# A helical minibinder against bacterial cytochrome c

The starting design is a 64-residue minibinder that lays two helices across a bacterial cytochrome c. Every structure and binding outcome described here is computed rather than measured, and may be mistaken.

Target sequence: MKLRFNNYTYFSFGIVLFTIFSFQKKTAYDLKASIARGKEVYVAYCLSCHMEPGNGIEGVYPPLAKSDYLMADKKRSIQQVLYGATNEMKVNGKIYNTPMPGFDLTDEQASDVLNYARNSWGNKGGAIKPEEVAAARKK

Starting binder sequence: DPFVELLLRAFYDYMRNQMKQVLEAAEKGDPKKARELRRRAERNMAKQRRFYFREIIKHLRKKQ

Predicted complex (target, then binder):
Amino acid sequence: MKLRFNNYTYFSFGIVLFTIFSFQKKTAYDLKASIARGKEVYVAYCLSCHMEPGNGIEGVYPPLAKSDYLMADKKRSIQQVLYGATNEMKVNGKIYNTPMPGFDLTDEQASDVLNYARNSWGNKGGAIKPEEVAAARKK
Amino acid sequence: DPFVELLLRAFYDYMRNQMKQVLEAAEKGDPKKARELRRRAERNMAKQRRFYFREIIKHLRKKQ
């Protein structure tokens, strides 16, 4: 007894797999919703130091607005918001030494607040997804 | 010591912002939100206090 599949059987499987893949593409990450949620997180944890316009205080709290440091490294940004930053840093050519605490944020909250900061005050950055936050956590 | 003053100011500013949010929720007549924000502030106060005082103590030990 021969088990043979005709060309239409293989063609039908290819069409089904292709359409399933196409549906998955339509579930793209909603960056605008993330930014909106991120503003609430920013007000709760970040505003008192970095200020509502994200400008910080020169020589004391670094700016997030148009920050070369913030925009240069997603993983570092994730780790700093979760675990803090205690080392000297240079932001837009200026030195900052004030220790920043980490915050007890969910993966979604950390992604949302960073998406807010990275897309506010003239910044434009690609999405940070909650999965990227999870992957950046220290084990 | 200017570094100690800076860190104490940062801690007070953080806590003042937390209490402002609790008071604003209560003033707007949203007691559920105010209770949520108060509980969050209480959880976070201990963590923030430990961080800032640890950094202050570390700084003072370096000056010895």

On the binder's first helix, Phe3 and Leu7 rest against target Pro99, and Leu6 meets target Val60 and Thr98. Farther along, binder Tyr14 lies against target Tyr45, while binder Asn17 and Gln18 hydrogen-bond to the target backbone at Val43 and Ala44.

The second helix follows a target loop. Binder Phe51 covers target Pro99, Met100, Pro101 and nearby Thr86, flanked by binder Gln48, Tyr52 and Glu55. Binder Asn44 hydrogen-bonds to target Tyr45, and binder Lys47 forms a salt bridge with target Asp104.

All edits are to the binder. Each variant is made from, and compared with, the parent sequence, meaning the best design so far.

## The polar patch around target Tyr45 and Asp104

With Asp13→Gly and Arg40→Gln, predicted affinity is greatly improved over the starting design. Binder Arg40 only grazes target Ala44 and Tyr45, whereas Gln40 hydrogen-bonds to target Gln109 and the backbone of target Asp104. Binder position 13 brushes target Ser48 before and after, and binder Gln18 and Asn44 now settle against target Tyr45. An amide can both donate and accept hydrogen bonds, which may suit this patch, but the effects of the two edits cannot be separated. Both are carried forward into the parent sequence.

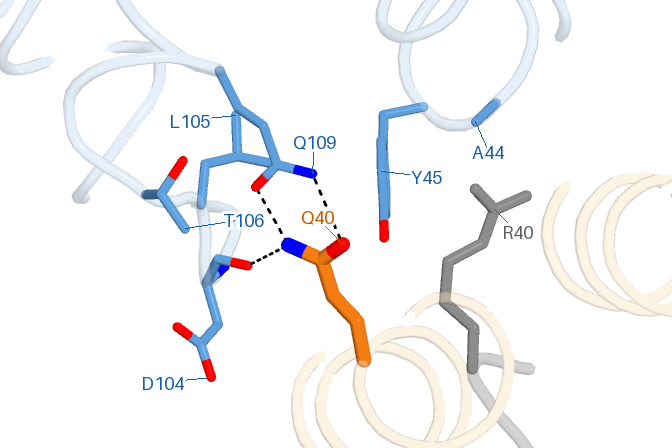
Arg40→Gln near target Tyr45, Asp104 and Gln109, with the old side chain in gray, the new one in orange and target residues in blue. Here and below, any dashes link polar atoms that lie close in one sampled model; the text counts only contacts that most of the models share.

The Asn44→Gln variant is predicted to bind less strongly. Binder Asn44 fits against target Tyr45 and Asp104, hydrogen-bonding to the tyrosine and to the aspartate's backbone. Gln44 loses the tyrosine bond, and neighboring binder Gln40 loses its bonds to the target. Glutamine carries the same amide on a chain one methylene longer, so the likely difficulty is fit. The edit is dropped.

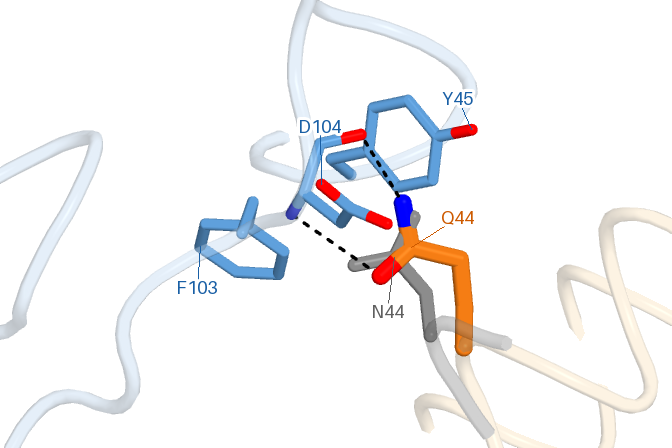
Asn44→Gln beside target Tyr45, Phe103 and Asp104.

For the variant combining Glu42→Arg and Asn44→Gln, computed affinity falls relative to the parent sequence. Binder position 42 makes no lasting target contact with either charge. Here Gln44 keeps the bond to target Tyr45, so losing that bond cannot be the whole explanation for glutamine's showing. Both variants do lose the bond from binder Gln40 to the target Asp104 backbone and the contact of binder Gln18 with target Tyr45, suggesting that the longer side chain unsettles its neighbors.

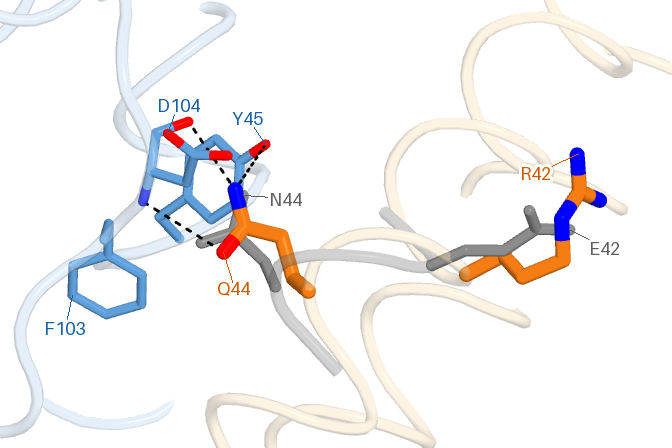
Asn44→Gln and Glu42→Arg, with target Tyr45, Phe103 and Asp104.

## The proline loop and the length of the second helix

The binder with Phe51→Met is a much weaker predicted hit than the parent sequence. The phenyl ring spans target Thr86, Pro99, Met100 and Pro101, but methionine holds only Pro101. Binder Phe3 also leaves target Pro99, and new hydrogen bonds from the first helix do not make up the difference. Aromatic rings stack well against prolines, and a narrow, flexible chain probably covers this surface less effectively.

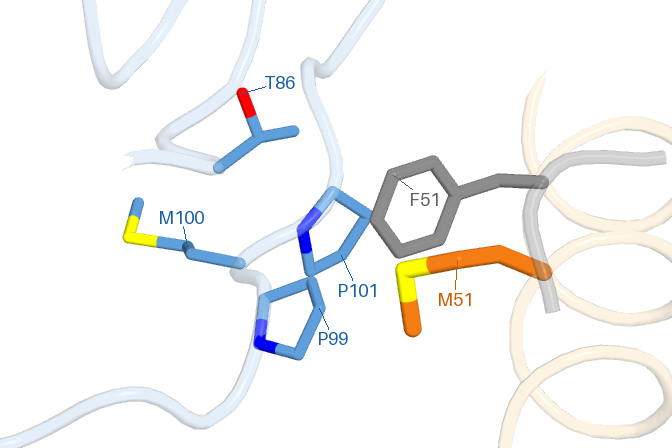
Phe51→Met against target Thr86, Pro99, Met100 and Pro101.

When Asn44→Ile is tried, modelled binding drops sharply. The variant cannot be placed reliably on the target, so its contacts are unknown. Isoleucine's branched hydrocarbon side chain cannot reproduce asparagine's hydrogen bonds to target Tyr45 and Asp104, which is a plausible cause.

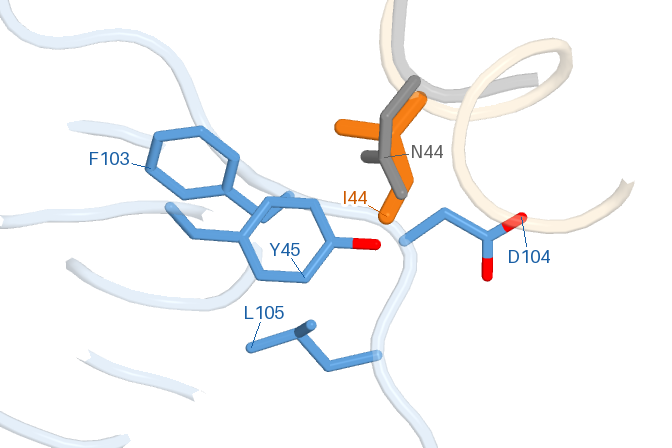
Asn44→Ile laid onto the parent's pose, near target Tyr45, Phe103, Asp104 and Leu105.

With Arg38→Tyr and Asn44→Gln, predicted affinity is diminished. Neither residue at binder position 38 engages the target consistently. Gln44 lacks the bond to target Tyr45, binder Gln40 again loses its hydrogen bonds, and binder Arg43 gives up a salt bridge to target Asp104. The recurring disturbance suggests that binder positions 40, 43 and 44 act as a connected polar group.

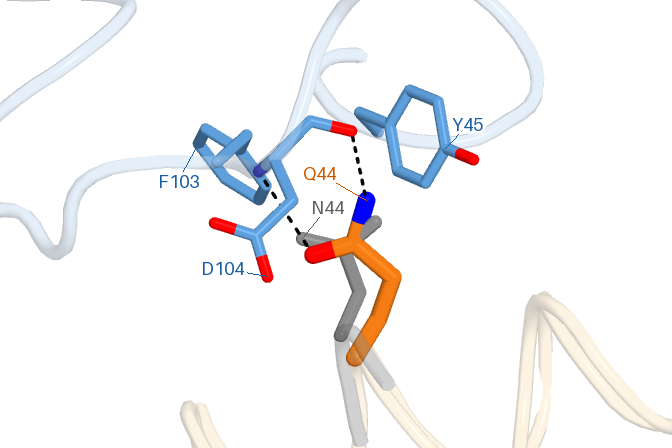
Asn44→Gln with target Tyr45, Phe103 and Asp104 around it.

The variant carrying Asn44→Met and Phe51→Leu is expected to bind far less strongly. No dependable arrangement of the complex emerges. One edit removes the amide that bonds to target Tyr45 and Asp104, and the other removes the ring that covers the target prolines. Either or both could be responsible.

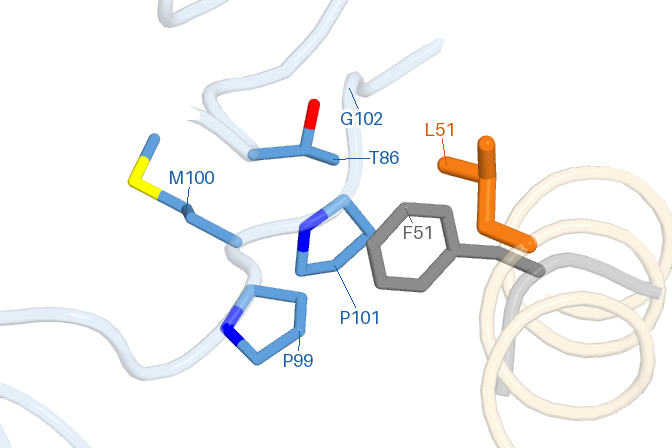
Phe51→Leu laid onto the parent's pose, beside target Thr86 and Pro99 through Gly102.

For the Leu7→Ile and Phe51→Met variant, computed affinity falls. The light contact of binder position 7 moves from target Thr98 and Pro99 to target Tyr61. Met51 now reaches target Pro99, Met100 and Pro101, though it misses Thr86, and binder Phe3 again leaves target Pro99. The loss is smaller than with Phe51→Met alone, so Ile7 may help methionine settle, but the pair is not kept.

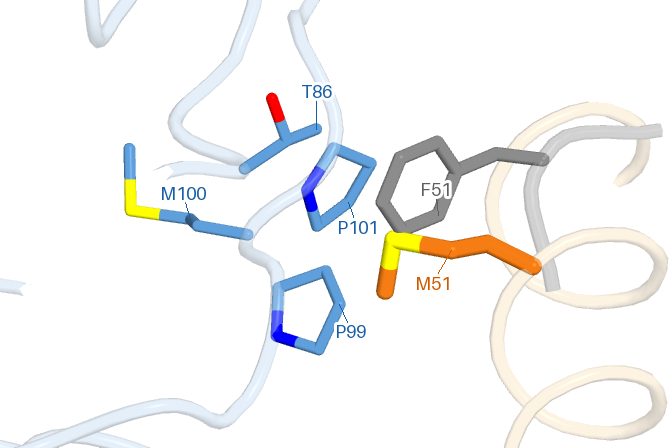
Phe51→Met beside target Thr86 and the loop from Pro99 to Pro101.

The binder with Lys33→Glu and Phe51→Leu is a far weaker hit in the prediction, and its position on the target is uncertain. In the parent sequence, Lys33 has no regular target partner, whereas Phe51 sits within the interface. This makes the lost ring the likelier cause, although the pair alone cannot exclude an effect of reversing the charge.

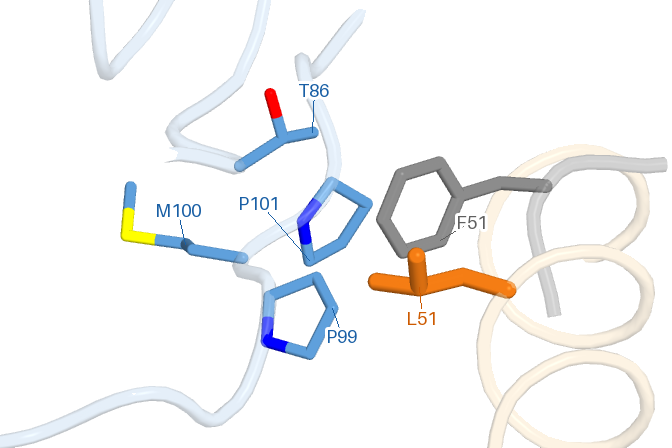
Phe51→Leu with target Thr86, Pro99, Met100 and Pro101.

When Lys33→Asn is tried alone, modelled binding holds about steady. Neither side chain makes a persistent target contact, so the positive charge here appears dispensable. The parent sequence keeps Lys33.

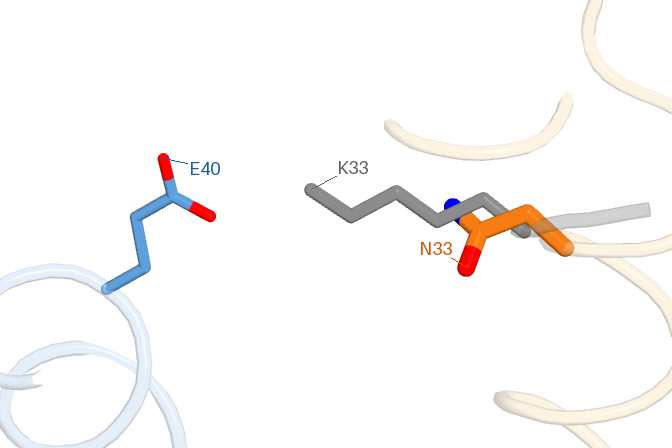
Lys33→Asn, shown with target Glu40.

With Asn44→Ala and Phe51→Glu, predicted affinity is greatly diminished, and there is no trustworthy structure to inspect. Alanine's side chain cannot hydrogen-bond to target Tyr45 or Asp104. Glutamate would bring a charge against the nonpolar target prolines, where shedding its water is costly. Both edits may contribute.

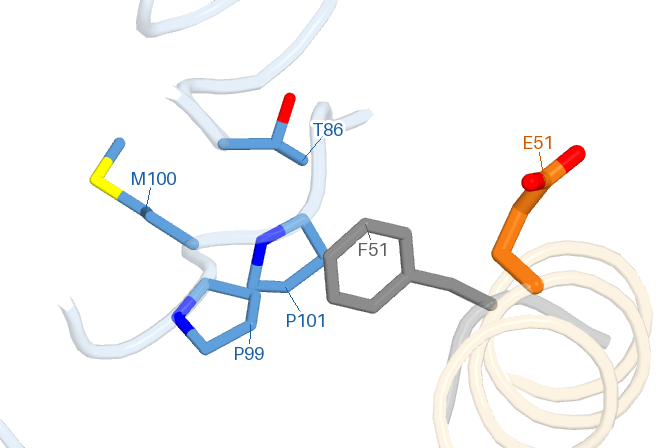
Phe51→Glu laid onto the parent's pose, against target Thr86 and Pro99 through Pro101.

The Phe51→Leu variant is predicted to bind much less strongly. Leucine still meets target Pro99, Met100 and Pro101 but falls short of Thr86. Elsewhere, binder Phe3 leaves target Pro99, and binder Asn17 and Lys47 lose their bonds to the target backbone at Ala44 and Leu82. This edit alone could therefore account for the large losses in the earlier pairs containing it. Hydrophobicity seems insufficient here without the ring's breadth and reach.

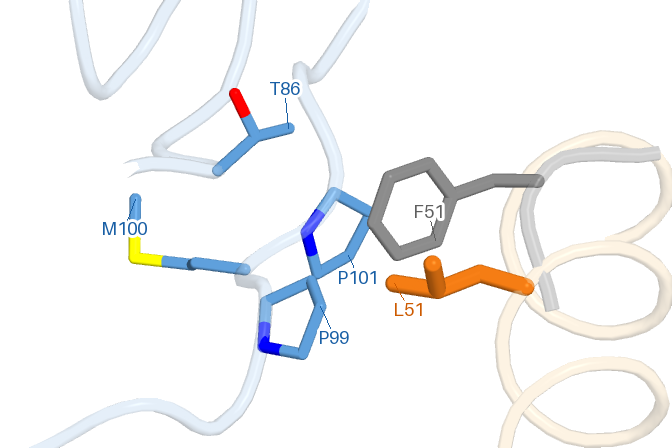
Phe51→Leu facing target Thr86, Pro99, Met100 and Pro101.

For the Asn44→Ile and Phe51→Tyr variant, computed affinity falls steeply, and the binding geometry is unresolved. Tyrosine preserves the ring and adds a hydroxyl. Because Asn44→Ile causes a large predicted loss by itself, this result says little about whether the target loop accepts tyrosine.

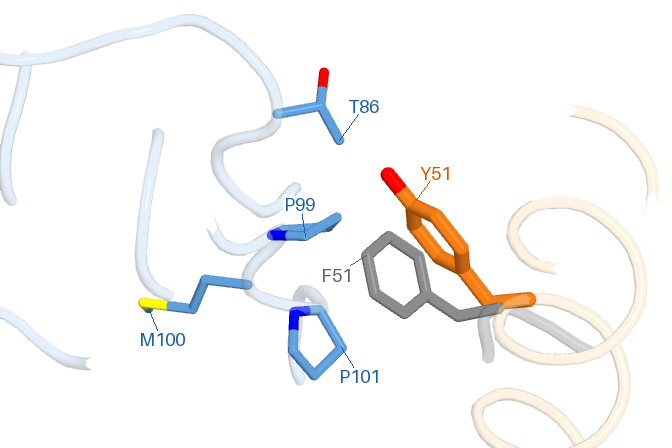
Phe51→Tyr laid onto the parent's pose, near target Thr86 and Pro99 through Pro101.

## Both helices around target Tyr45 and the neighboring loop

The binder with Tyr14→Ile is a much stronger predicted hit than the parent sequence. Isoleucine lies against target Tyr45 and Phe103, just as tyrosine does. Binder Asn17 trades its hydrogen bond to the target Ala44 backbone for close contact with that residue, and binder Gln18 and Gln48 also lose bonds to the target backbone. These contacts do not readily explain the gain, although a compact nonpolar side chain may fit better against the aromatic rings. Ile14 joins Gly13 and Gln40 in the parent sequence.

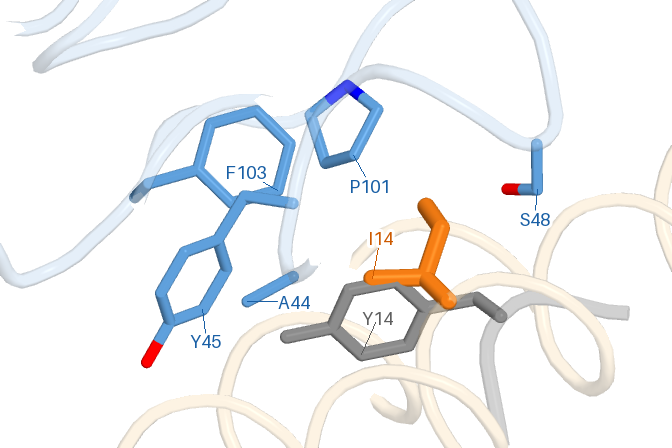
Tyr14→Ile among target Ala44, Tyr45, Ser48, Pro101 and Phe103.

When Phe51→Leu and Glu55→Asp are tried together, modelled binding drops sharply. Leu51 retains only target Pro101, and the shorter Asp55 just skims target Pro99, on which Glu55 rests. The first helix gains hydrogen bonds to target Ser48, but binder Lys47 and Gln48 lose contacts with target Leu82 and Pro101. The result agrees with leucine's earlier behavior and leaves aspartate's share unknown.

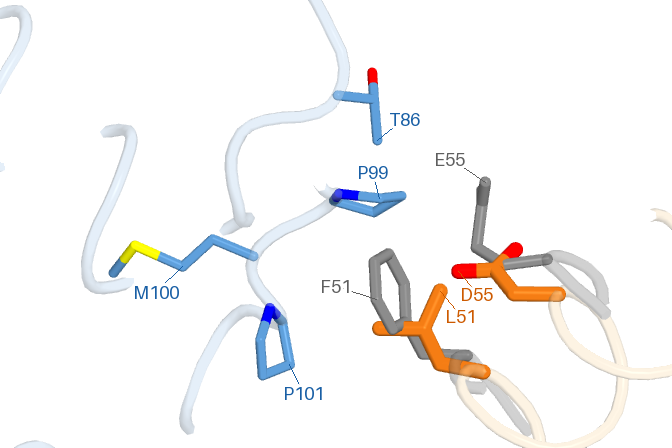
Phe51→Leu and Glu55→Asp along target Thr86, Pro99, Met100 and Pro101.

With Ile14→Ala and Glu55→Gln, predicted affinity is diminished. Gln55 preserves the contact with target Pro99. Ala14, however, no longer reaches target Tyr45 and Phe103, and only brushes Ala44 and Ser48. Lost nonpolar contact at binder position 14 is the more likely cause, though neither edit is tested alone.

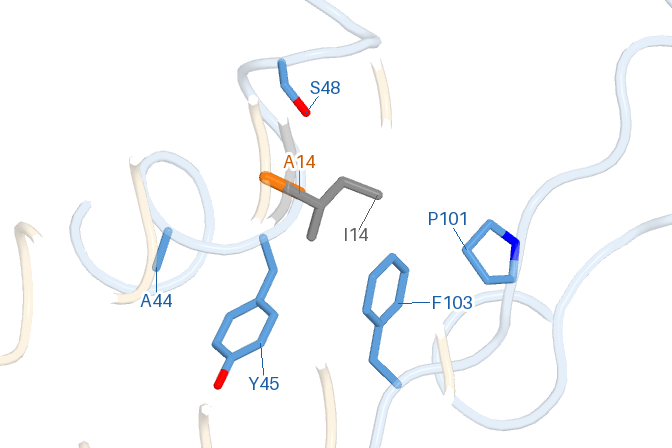
Ile14→Ala near target Ala44, Tyr45, Ser48 and Phe103.

The Gln40→Leu and Arg43→Thr variant is expected to bind less strongly. Leucine cannot make glutamine's hydrogen bonds to target Gln109 and the Asp104 backbone, and short, neutral threonine cannot replace arginine's salt bridge to target Asp104. New contacts from binder Gln18, Gln21 and Gln48 do not compensate. The patch appears to prefer polar partners that can reach it, but the cost cannot be divided between the edits.

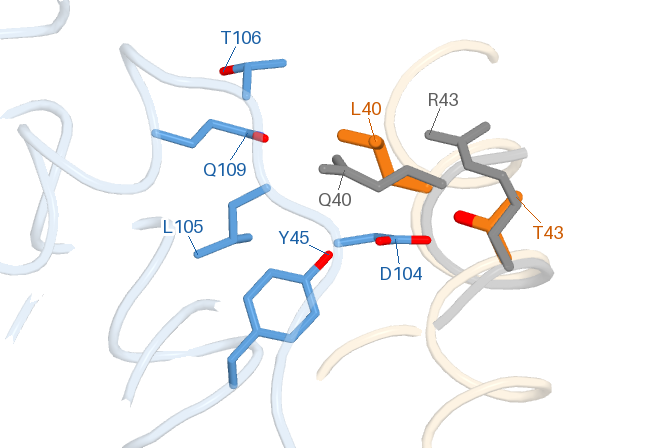
Gln40→Leu and Arg43→Thr beside target Tyr45, Asp104 and Gln109.

For the Ile14→Ala and Asn44→Gln variant, computed affinity falls greatly. Ala14 leaves target Tyr45 and Phe103 for glancing contacts with Ser48, Cys49 and Tyr61. Gln44 still touches target Tyr45 but makes none of asparagine's hydrogen bonds. The whole binder shifts, bringing its Ala10 against target Tyr61 and taking its Asn17 off target Val43 and Ala44. Weakening both helices' hold around target Tyr45 may be what lets it slide.

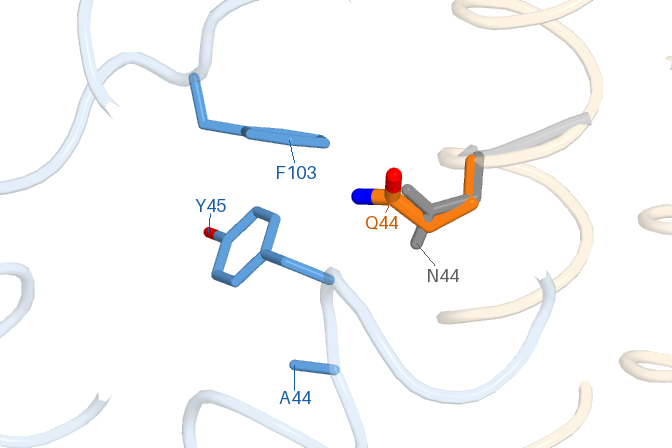
Asn44→Gln near target Ala44, Tyr45 and Phe103, with the parent binder laid onto the variant's pose.

The binder with Gln21→Ala is predicted to be a hit comparable to the parent sequence. Gln21 rests against target Ala44, while alanine makes only slight contact, so this interaction seems to contribute little. The parent sequence keeps Gln21.

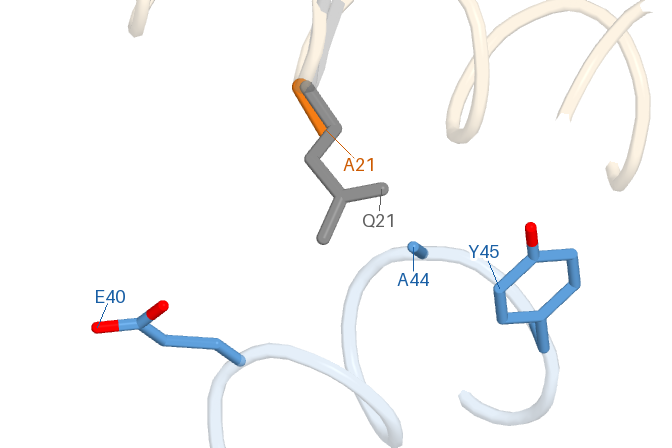
Gln21→Ala near target Glu40, Ala44 and Tyr45.

## The whole interface

The best design carries Asp13→Gly, Tyr14→Ile and Arg40→Gln. It is predicted to bind far more strongly than the starting design, and its interface is modelled with confidence.

Final binder sequence: DPFVELLLRAFYGIMRNQMKQVLEAAEKGDPKKARELRRQAERNMAKQRRFYFREIIKHLRKKQ

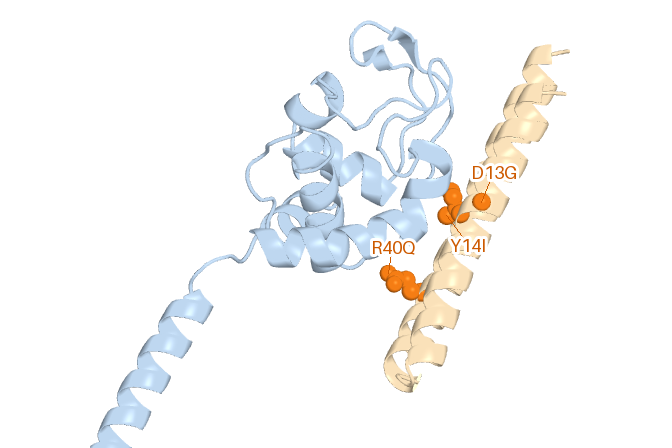
The final complex, with the target in pale blue, the binder in pale orange and the side chains that differ from the start as orange spheres.

The predictions favor an interface built on binder positions 14, 44 and 51. Position 51 does best with a phenyl ring spanning target Thr86 and Pro99 through Pro101. Position 44 favors the short amide of asparagine, linking target Tyr45 to the Asp104 backbone. Position 14 favors isoleucine against target Tyr45 and Phe103, where tyrosine does less well and alanine appears too small. On the evidence of paired edits, glutamine at binder position 40 and arginine at 43 also suit the polar patch at target Asp104 and Gln109.

Binder positions 21 and 33 tolerate the single edits tried. The changes to avoid, according to the predictions, are replacing the ring at 51 with a nonaromatic chain, lengthening the amide at 44 or making that position nonpolar, and stripping away the polar partners of target Asp104.